# Designing a minibinder for a Burkholderiaceae transposase family protein

Our target is a transposase family protein from Burkholderiaceae, possibly just one domain of it.

Target sequence: MTDILDLPGWSVIGARLDGNEYELEVECSAEPEACHRCGVIGRLYRHGAHPTTYRDSPIRGHTVRLLVKVRRYKCRDCGETFRQKLNGIRDDRHMTDRCVDFIQKQCLLQTFVNIADTVGCDEKTVRTLAAEHIAHVDGG

Starting minibinder: NNRRREDRYDRFKLQAKYMYIMIKKYLKEIKDEKKREKVRKFLRILKRIIKKMEKGFNEEAYREFMRFLREFREFIESQ

This is the structural model for those sequences.
């Protein structure tokens, strides 16, 4: 079953169009194998979830927002809790990796303001991602 | 006010510098000599614009950058 998101490790469980924005309810299939703290395997269980949103690349002129309940896990042996690792996500920017890549590529083709409007984010974020990309390229 | 105009101008300066670095990288990957020469011309124009921008607010440099952005986009889209 193909969905509109087409992002490995993710599936769409609901979708709606609210004005010019697609709101997609999504799930990430990633599961941790070992405890981050003690290294034990097979002793983790799901221990809650927290709703969060991420910005994705636009679809035919519509902005895209992903709604996800990020799972948390707890270790039966040491008691450490930690959150699900989300494939293809820049958590510090609340964006998918491909949205970040889209923004950085568009910086060669149009103004920061137009990019921000197209994606549905702040121009400051576009400016920051451009500066980050420059620093990364120079540093290696 | 002047602070807001300078902040906006600094954003264009940042974008111009970003583009210079990325277009230089793009040039290294081009094999066709005619295409390489066109890209070198864009880089020379952009470097002049950046030098003007570094001297402080310059409305002519801003207009030159906006023209550069349009022309470079047209070049890329024609490839």
């Amino acid at each position: 079953m193909t969905d509109i998101l087409d992002l490995p490790g993710w599936s769409v469980i609901g979708a709606r169009l609210d004005g010019n924005e697609y709101e997609l309810e999504v799930e990430c299939s990633a599961e941790p194998e070992a405890c981050h703290r003690c290294g034990v395997i097979g002793r983790l269980y799901r221990h809650g979830a927290h709703p969060t949103t991420y910005r994705d690349s636009p679809i035919r002129g519509h902005t895209v927002r992903l709604l996800v309940k990020v799972r948390r896990y707890k270790c039966r042996d040491c008691g450490e809790t930690f959150r699900q690792k989300l494939n293809g996500i820049r958590d510090d920017r609340h964006m998918t990796d491909r949205c970040v890549d889209f923004i950085q590529k568009q910086c060669l083709l149009q103004t920061f303001v137009n990019i921000a409007d197209t994606v549905g984010c702040d121009e400051k974020t576009v400016r920051t991602l451009a500066a980050e990309h420059i620093a990364h390229v120079d540093g290696g | 006010n002047n602070r807001r105009r300078e902040d906006r101008y600094d954003r264009f300066k940042l974008q111009a510098k970003y583009m210079y670095i990325m277009i230089k990288k793009y040039l290294k990957e081009i094999k066709d000599e005619k295409k390489r020469e066109k890209v070198r011309k864009f880089l020379r124009i952009l470097k002049r614009i950046i030098k003007k921008m570094e001297k402080g607010f310059n409305e002519e440099a801003y207009r030159e950058f906006m023209r550069f952005l349009r022309e470079f986009r047209e070049f890329i889209e024609s490839q």

Every structure and binding effect we discuss is a computed prediction, and none has been measured.

## F72V

Here is the predicted call for F72V, made on the starting binder: binding is down. Position 72, on the binder's third helix, only grazes the target's L108 as either phenylalanine or valine, so the contacts don't explain the drop. Perhaps the large ring helps support the binder's own fold. The starting sequence remains our working design, the one each round builds on and has to beat.

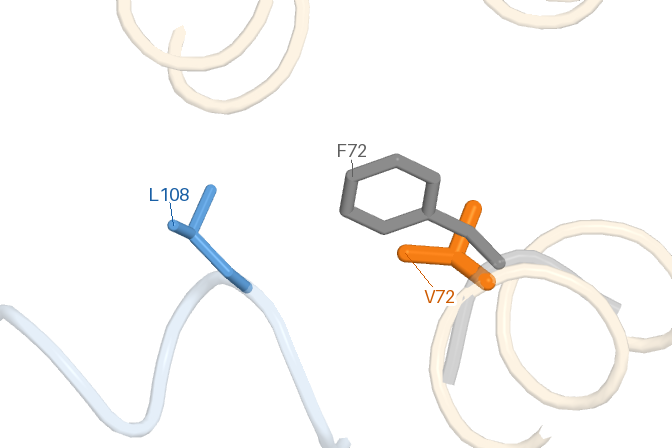
F72V beside the target's L108, with the old side chain in gray, the new one in orange and target residues in blue. Here and below, any dashes link polar atoms that lie close in one sampled model; some don't hold up in repeat predictions, and the text doesn't count them.

## Y18F and I21R

Per the model, binding after Y18F and I21R moves sharply downward. Both sit on the binder's first helix. Y18 hydrogen bonds to the target's H133 and the backbone of Q104, while nestling against C107, L108, A130, H133 and I134. Phenylalanine lacks the hydroxyl and loses both bonds, along with the packing on L108 and H133, though it reaches F112. R21 still touches the target's I134, but puts a charge beside that greasy side chain. Either mutation could be responsible, and we keep neither.

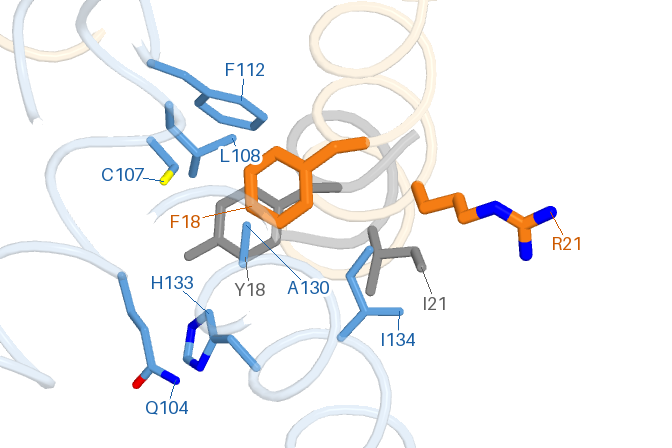
Y18F and I21R, with target residues including Q104, H133 and I134.

## R11W

Now we look at R11W, and the predicted call is that it reduces binding. On the first helix, R11 forms a salt bridge with the target's E123, but also lies near the like-charged R127. Tryptophan still rests against both, with neither the attraction nor the repulsion. A bulky ring may be a poor trade on this charged patch, and R11 stays.

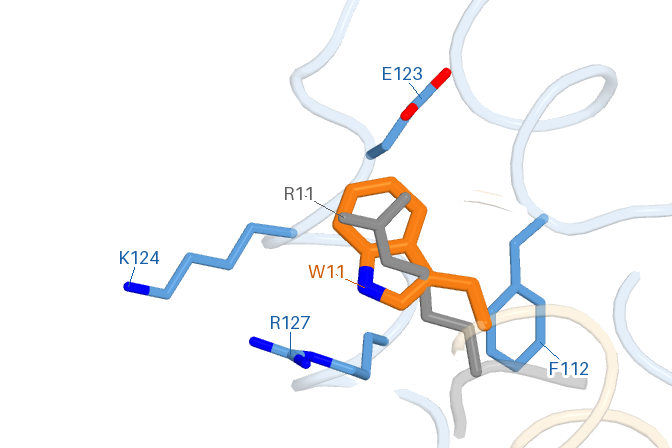
R11W near the target's F112, E123, K124 and R127.

## L69Q and R73V

The model suggests that L69Q with R73V leaves affinity far lower than before. On the third helix, L69 covers the target's L109, Q110 and T111, and R73 leans on L109. The variant has no reliable placement, so we can't read its contacts. Making one side chain polar and shortening the other plausibly uncovers L109, but we can't divide the blame. The working design stands.

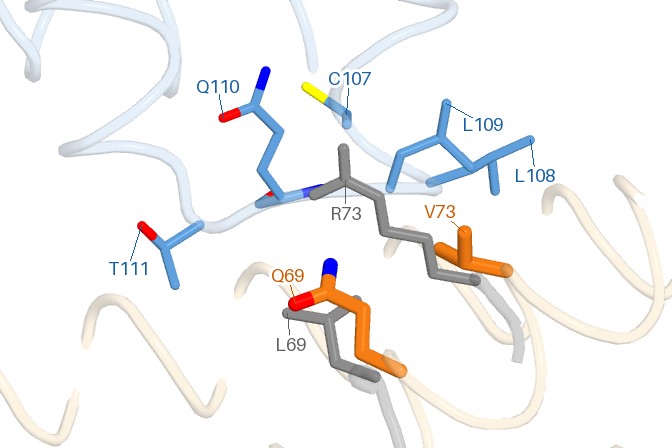
L69Q and R73V by the target's stretch from C107 to T111.

## M19L and I21L

For M19L with I21L, the call is that predicted binding is far down. In the working design, M19 rests on the target's L108 and I21 on its I134. Both replacements are still hydrophobic, yet no trustworthy complex emerges. Side-chain shape may matter at one or both positions, and we set the pair aside.

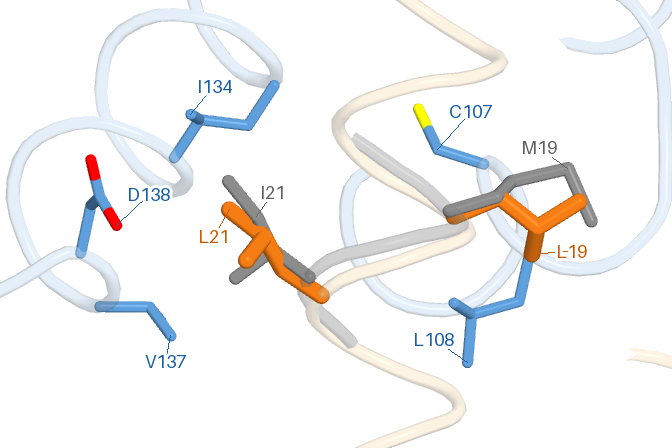
M19L and I21L, with target residues including L108 and I134.

## M22Q

After M22Q, modelled binding moves downward relative to the working design. M22, on the first helix, spans the target's L108, H133 and V137, whereas glutamine holds on to L108 alone. Elsewhere, the binder's L14 reaches the target's A131 and its I21 reaches V137, evidently without making up the difference. A polar amide probably suits this largely nonpolar patch poorly, so we don't adopt it.

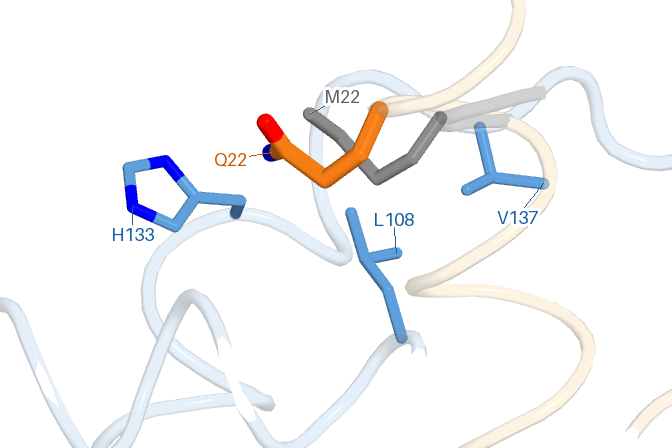
M22Q against the target's L108, H133 and V137.

## M19F

We turn to M19F, which is predicted to reduce binding greatly. Where methionine touches the target's L108, the ring also reaches C107, F112 and I134. But watch the neighbor: the binder shifts, and its Y18 loses the bond to the Q104 backbone and its hold on C107 and L108, meeting F112 instead. The ring seems to win its contacts by displacing the tyrosine. We keep M19.

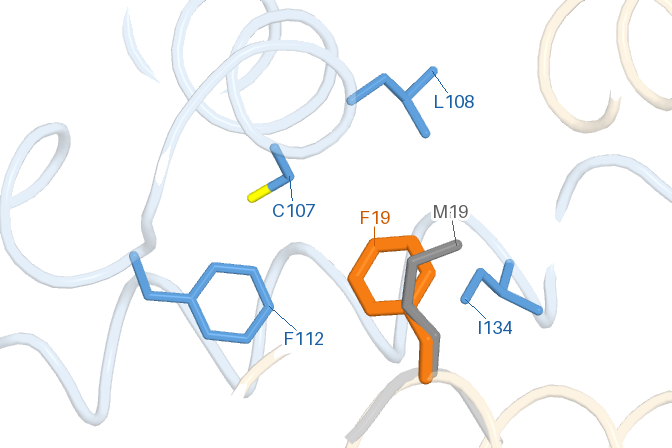
M19F with the target's C107, L108, F112 and I134, the old binder laid onto the new pose.

## Y18L and I21V

The model suggests that Y18L with I21V leaves affinity lower than before. Leucine touches the target's F112, A131 and I134, but cannot make the tyrosine's hydrogen bonds to Q104 and H133. V21 keeps the contact with I134. The visible losses are at position 18, which makes it the likelier cause, though the pairing prevents proof. Neither mutation goes forward.

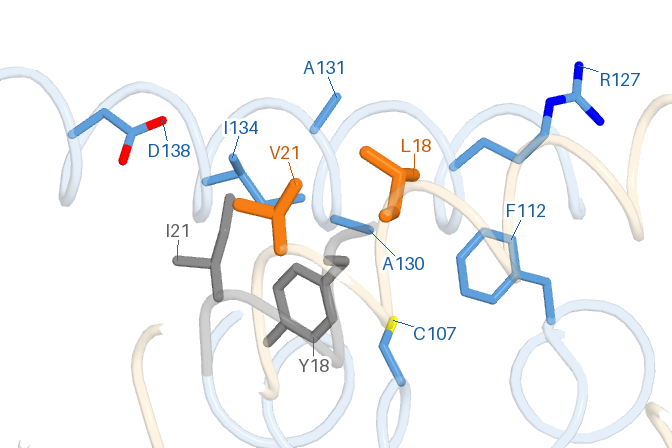
Y18L and I21V, with target residues including F112, A131 and I134.

## Q15V

Here is the computed call for Q15V: binding is down steeply. From the first helix, Q15 hydrogen bonds to the target's backbone at C107 and Q110, and lies against T111 and F112, where a helix gives way to a loop. Valine is short and has no polar group to offer that backbone, which may be why the variant finds no dependable binding position. Q15 stays.

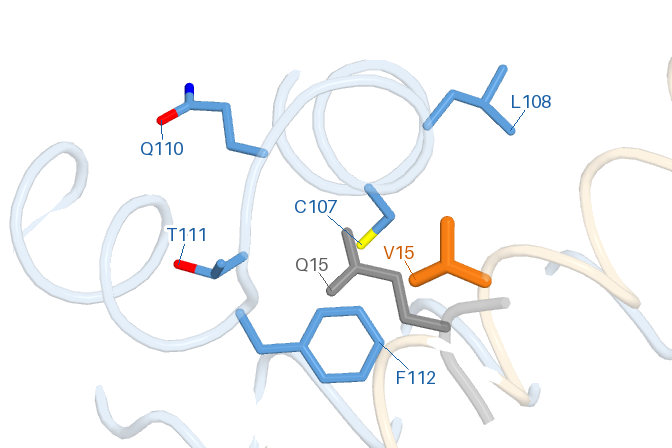
Q15V by the target's C107, L108, Q110, T111 and F112.

## F72I

Per the model, binding after F72I moves downward. Isoleucine skims the target's L108, just as phenylalanine and valine do, so the contacts again offer no explanation. That both smaller, branched residues fall short fits a structural role for the ring, and we retain it.

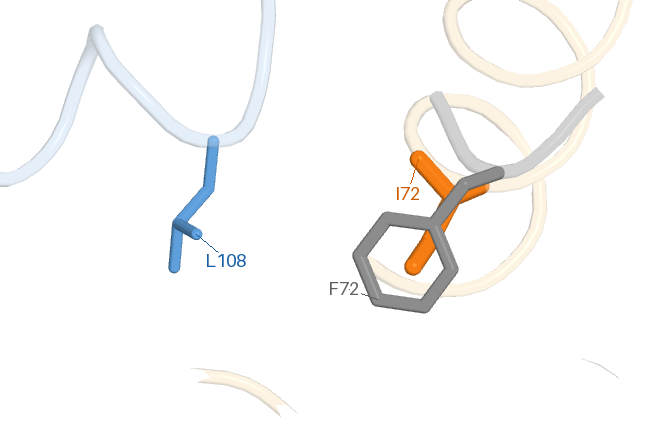
F72I beside the target's L108.

## Q15M

Next we look at Q15M, and the prediction is a large reduction in binding. Methionine has roughly glutamine's reach, but lacks the amide that bonds to the target's backbone at C107 and Q110. As with valine, the model cannot place the binder with any certainty. We infer that length alone is not enough, and keep glutamine.

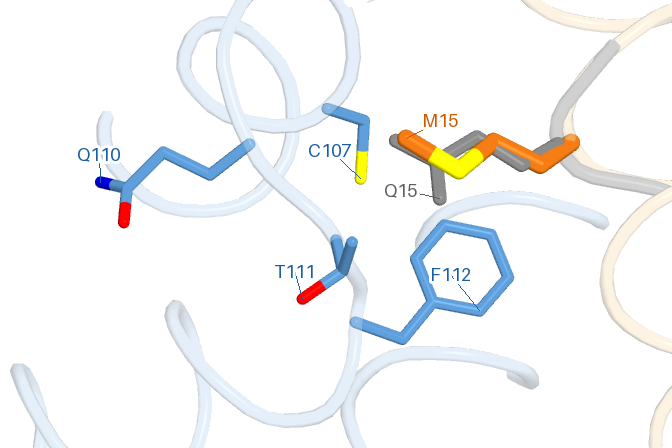
Q15M by the target's C107, Q110, T111 and F112.

## M22I

The model suggests that M22I leaves affinity higher than before. Isoleucine keeps methionine's contacts with the target's L108 and H133, though in this structure it misses V137. So added contact is not the explanation. Unlike glutamine, it keeps the position hydrophobic, and being less flexible than methionine, it may give up less freedom on binding. M22I joins the working design.

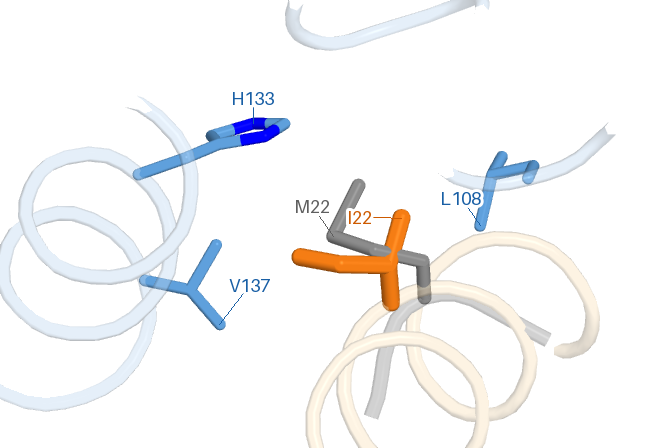
M22I against the target's L108, H133 and V137.

## F68A

The predicted call for F68A is that binding is up. Neither phenylalanine nor alanine at this third-helix position makes lasting contact with the target. What changes is that the binder's I23 now meets the target's L108. Removing the ring may let the helices settle differently, an indirect effect that we can only infer. We carry F68A forward alongside M22I.

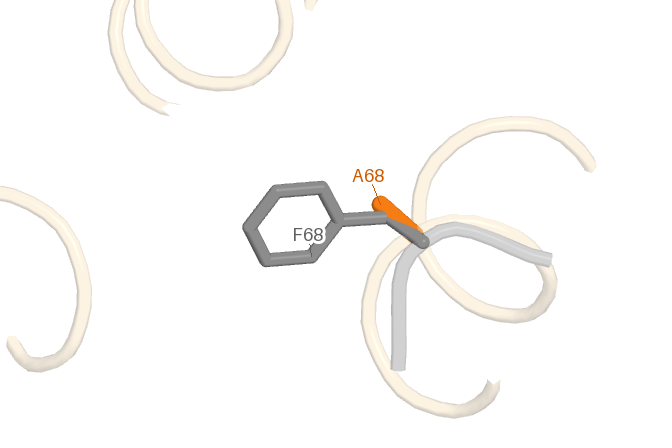
F68A, with no target residue close enough to be drawn.

## Y18R and L69Q

With Y18R and L69Q, modelled binding moves far downward from the working design. Arginine replaces the ring seated among the target's C107, L108 and I134, while glutamine replaces the leucine covering L109 to T111. No credible complex results. Added polarity could hurt at either site, and we take neither mutation.

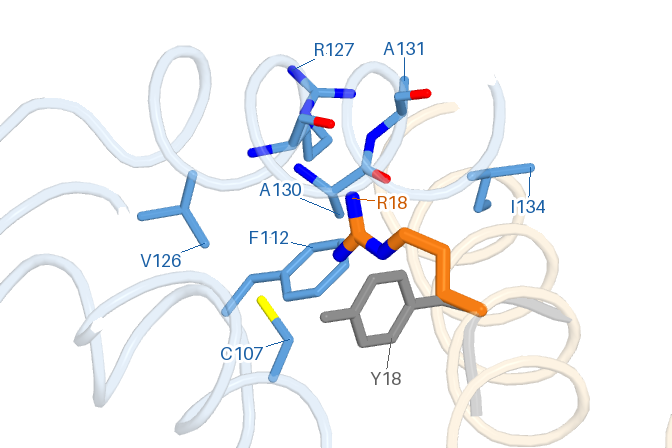
Y18R near target residues including C107, F112 and I134, the variant laid onto the earlier design's pose.

## R11F and Y18Q

Now for R11F with Y18Q, where the predicted call is much reduced binding. Phenylalanine cannot form the salt bridge to the target's E123. Glutamine can hydrogen bond, but lacks the tyrosine's broad ring and its reach toward Q104 and H133. The binder's placement is too uncertain to show which loss matters more, and the working design is unchanged.

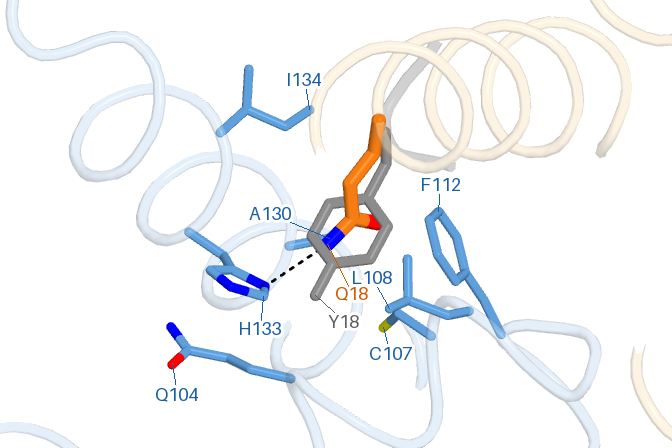
Y18Q, with target residues including Q104, L108, H133 and I134.

## K51R

The model suggests that K51R leaves affinity about where it was. This position is on the binder's second helix, and neither side chain engages the target consistently. Trading one positive charge for another away from the interface would be expected to do little. We stay with lysine.

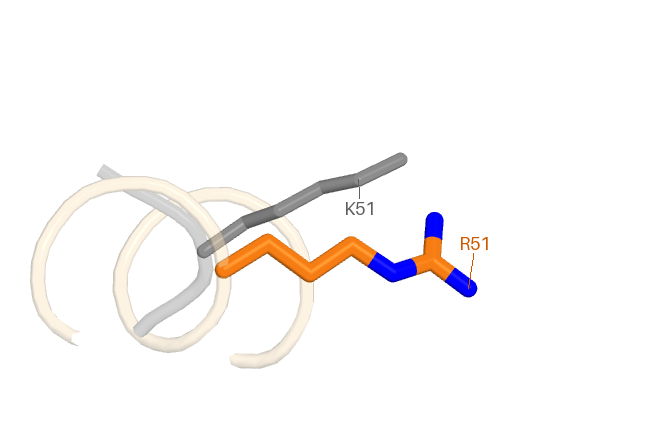
K51R, with no target residue near enough to appear.

## R11G and K17L

Here is the predicted call for R11G with K17L: binding is up. Glycine gives up the salt bridge to the target's E123 and merely brushes F112 and R127, but it also removes a positive charge from beside R127. The binder's D7 gains a backbone hydrogen bond with that arginine. Unlike tryptophan, glycine may make room for a closer approach. Further along the first helix, L17 lightly touches the target's I134, where lysine had no regular contact. We can't credit either mutation alone, and both enter the working design.

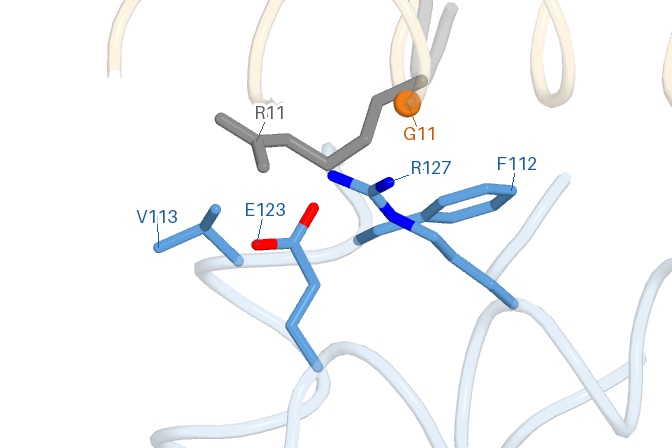
R11G near the target's F112, V113, E123 and R127.

## Q15G

Per the model, binding after Q15G moves sharply downward. In the working design, Q15 now bonds to the target's backbone at F112 as well as C107 and Q110. Glycine loses those bonds and only grazes F112. Although the binder's I22 picks up I134, its D7 loses a salt bridge with R127, I23 leaves L108, and L69 leaves T111. As with valine and methionine, the missing amide is the likely cause. We keep Q15.

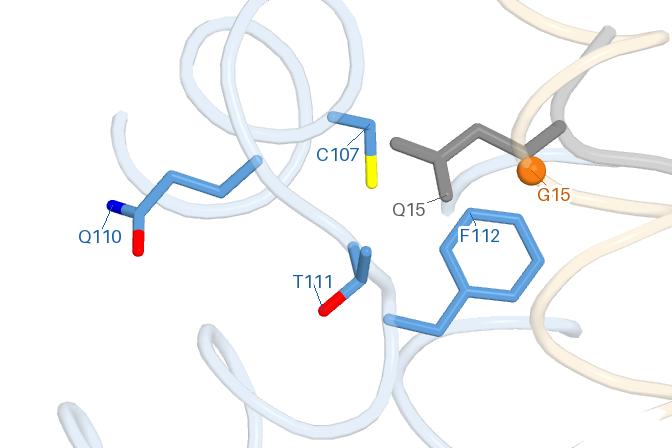
Q15G by the target's C107, Q110, T111 and F112.

## The resulting design

The best design overall carries R11G, K17L, M22I and F68A. It is predicted to bind far better than the start, and its interface is modelled with confidence.

Final sequence: NNRRREDRYDGFKLQALYMYIIIKKYLKEIKDEKKREKVRKFLRILKRIIKKMEKGFNEEAYREFMRALREFREFIESQ

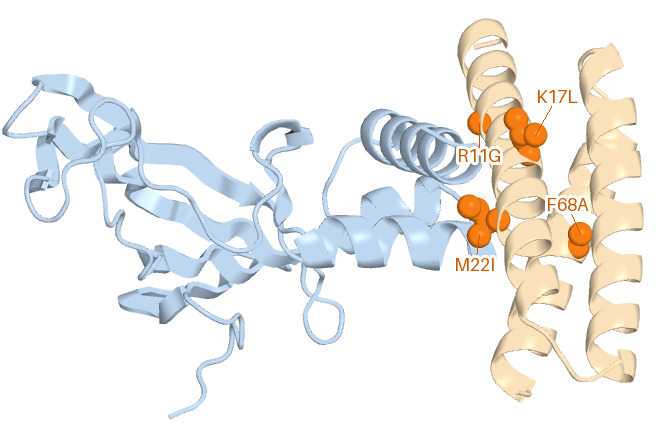
The whole final complex, with the target in pale blue, the binder in pale orange and the side chains that differ from the start as orange spheres.

## What this target wants from a binder

The predictions favor a first helix anchored by Q15 and Y18. Position 15 wants an amide that reaches the target's backbone at C107, Q110 and F112. Position 18 appears to want tyrosine, with its ring among C107, L108, A130 and I134 and its hydroxyl bonding to Q104 and H133. Every variant lacking it is predicted to bind less well, though each also carries a second mutation.

Around those anchors, the predictions favor well-fitted hydrophobic side chains. The binder's L14 meets the target's F112, M19 and I23 meet L108, and I21 meets I134. Position 22 does best with isoleucine, which in the final complex spans L108, H133 and V137. On the third helix, M66, L69, R73 and I76 cover the target's L109 to T111.

Near the target's R127, the favored arrangement has the binder's acidic D7 forming a salt bridge, with glycine at 11, a change supported only together with L17. The predictions also favor alanine at 68 and phenylalanine at 72, for reasons that seem to lie within the binder.

What they warn against is losing the amide at 15, an aromatic ring at 19, tryptophan at 11, glutamine at 22 and a smaller side chain at 72. On paired evidence only, they also discourage glutamine at 69 and replacing I21. Throughout, extra contacts appear to be a poor bargain when they cost the hydrogen bonds of Q15 or Y18.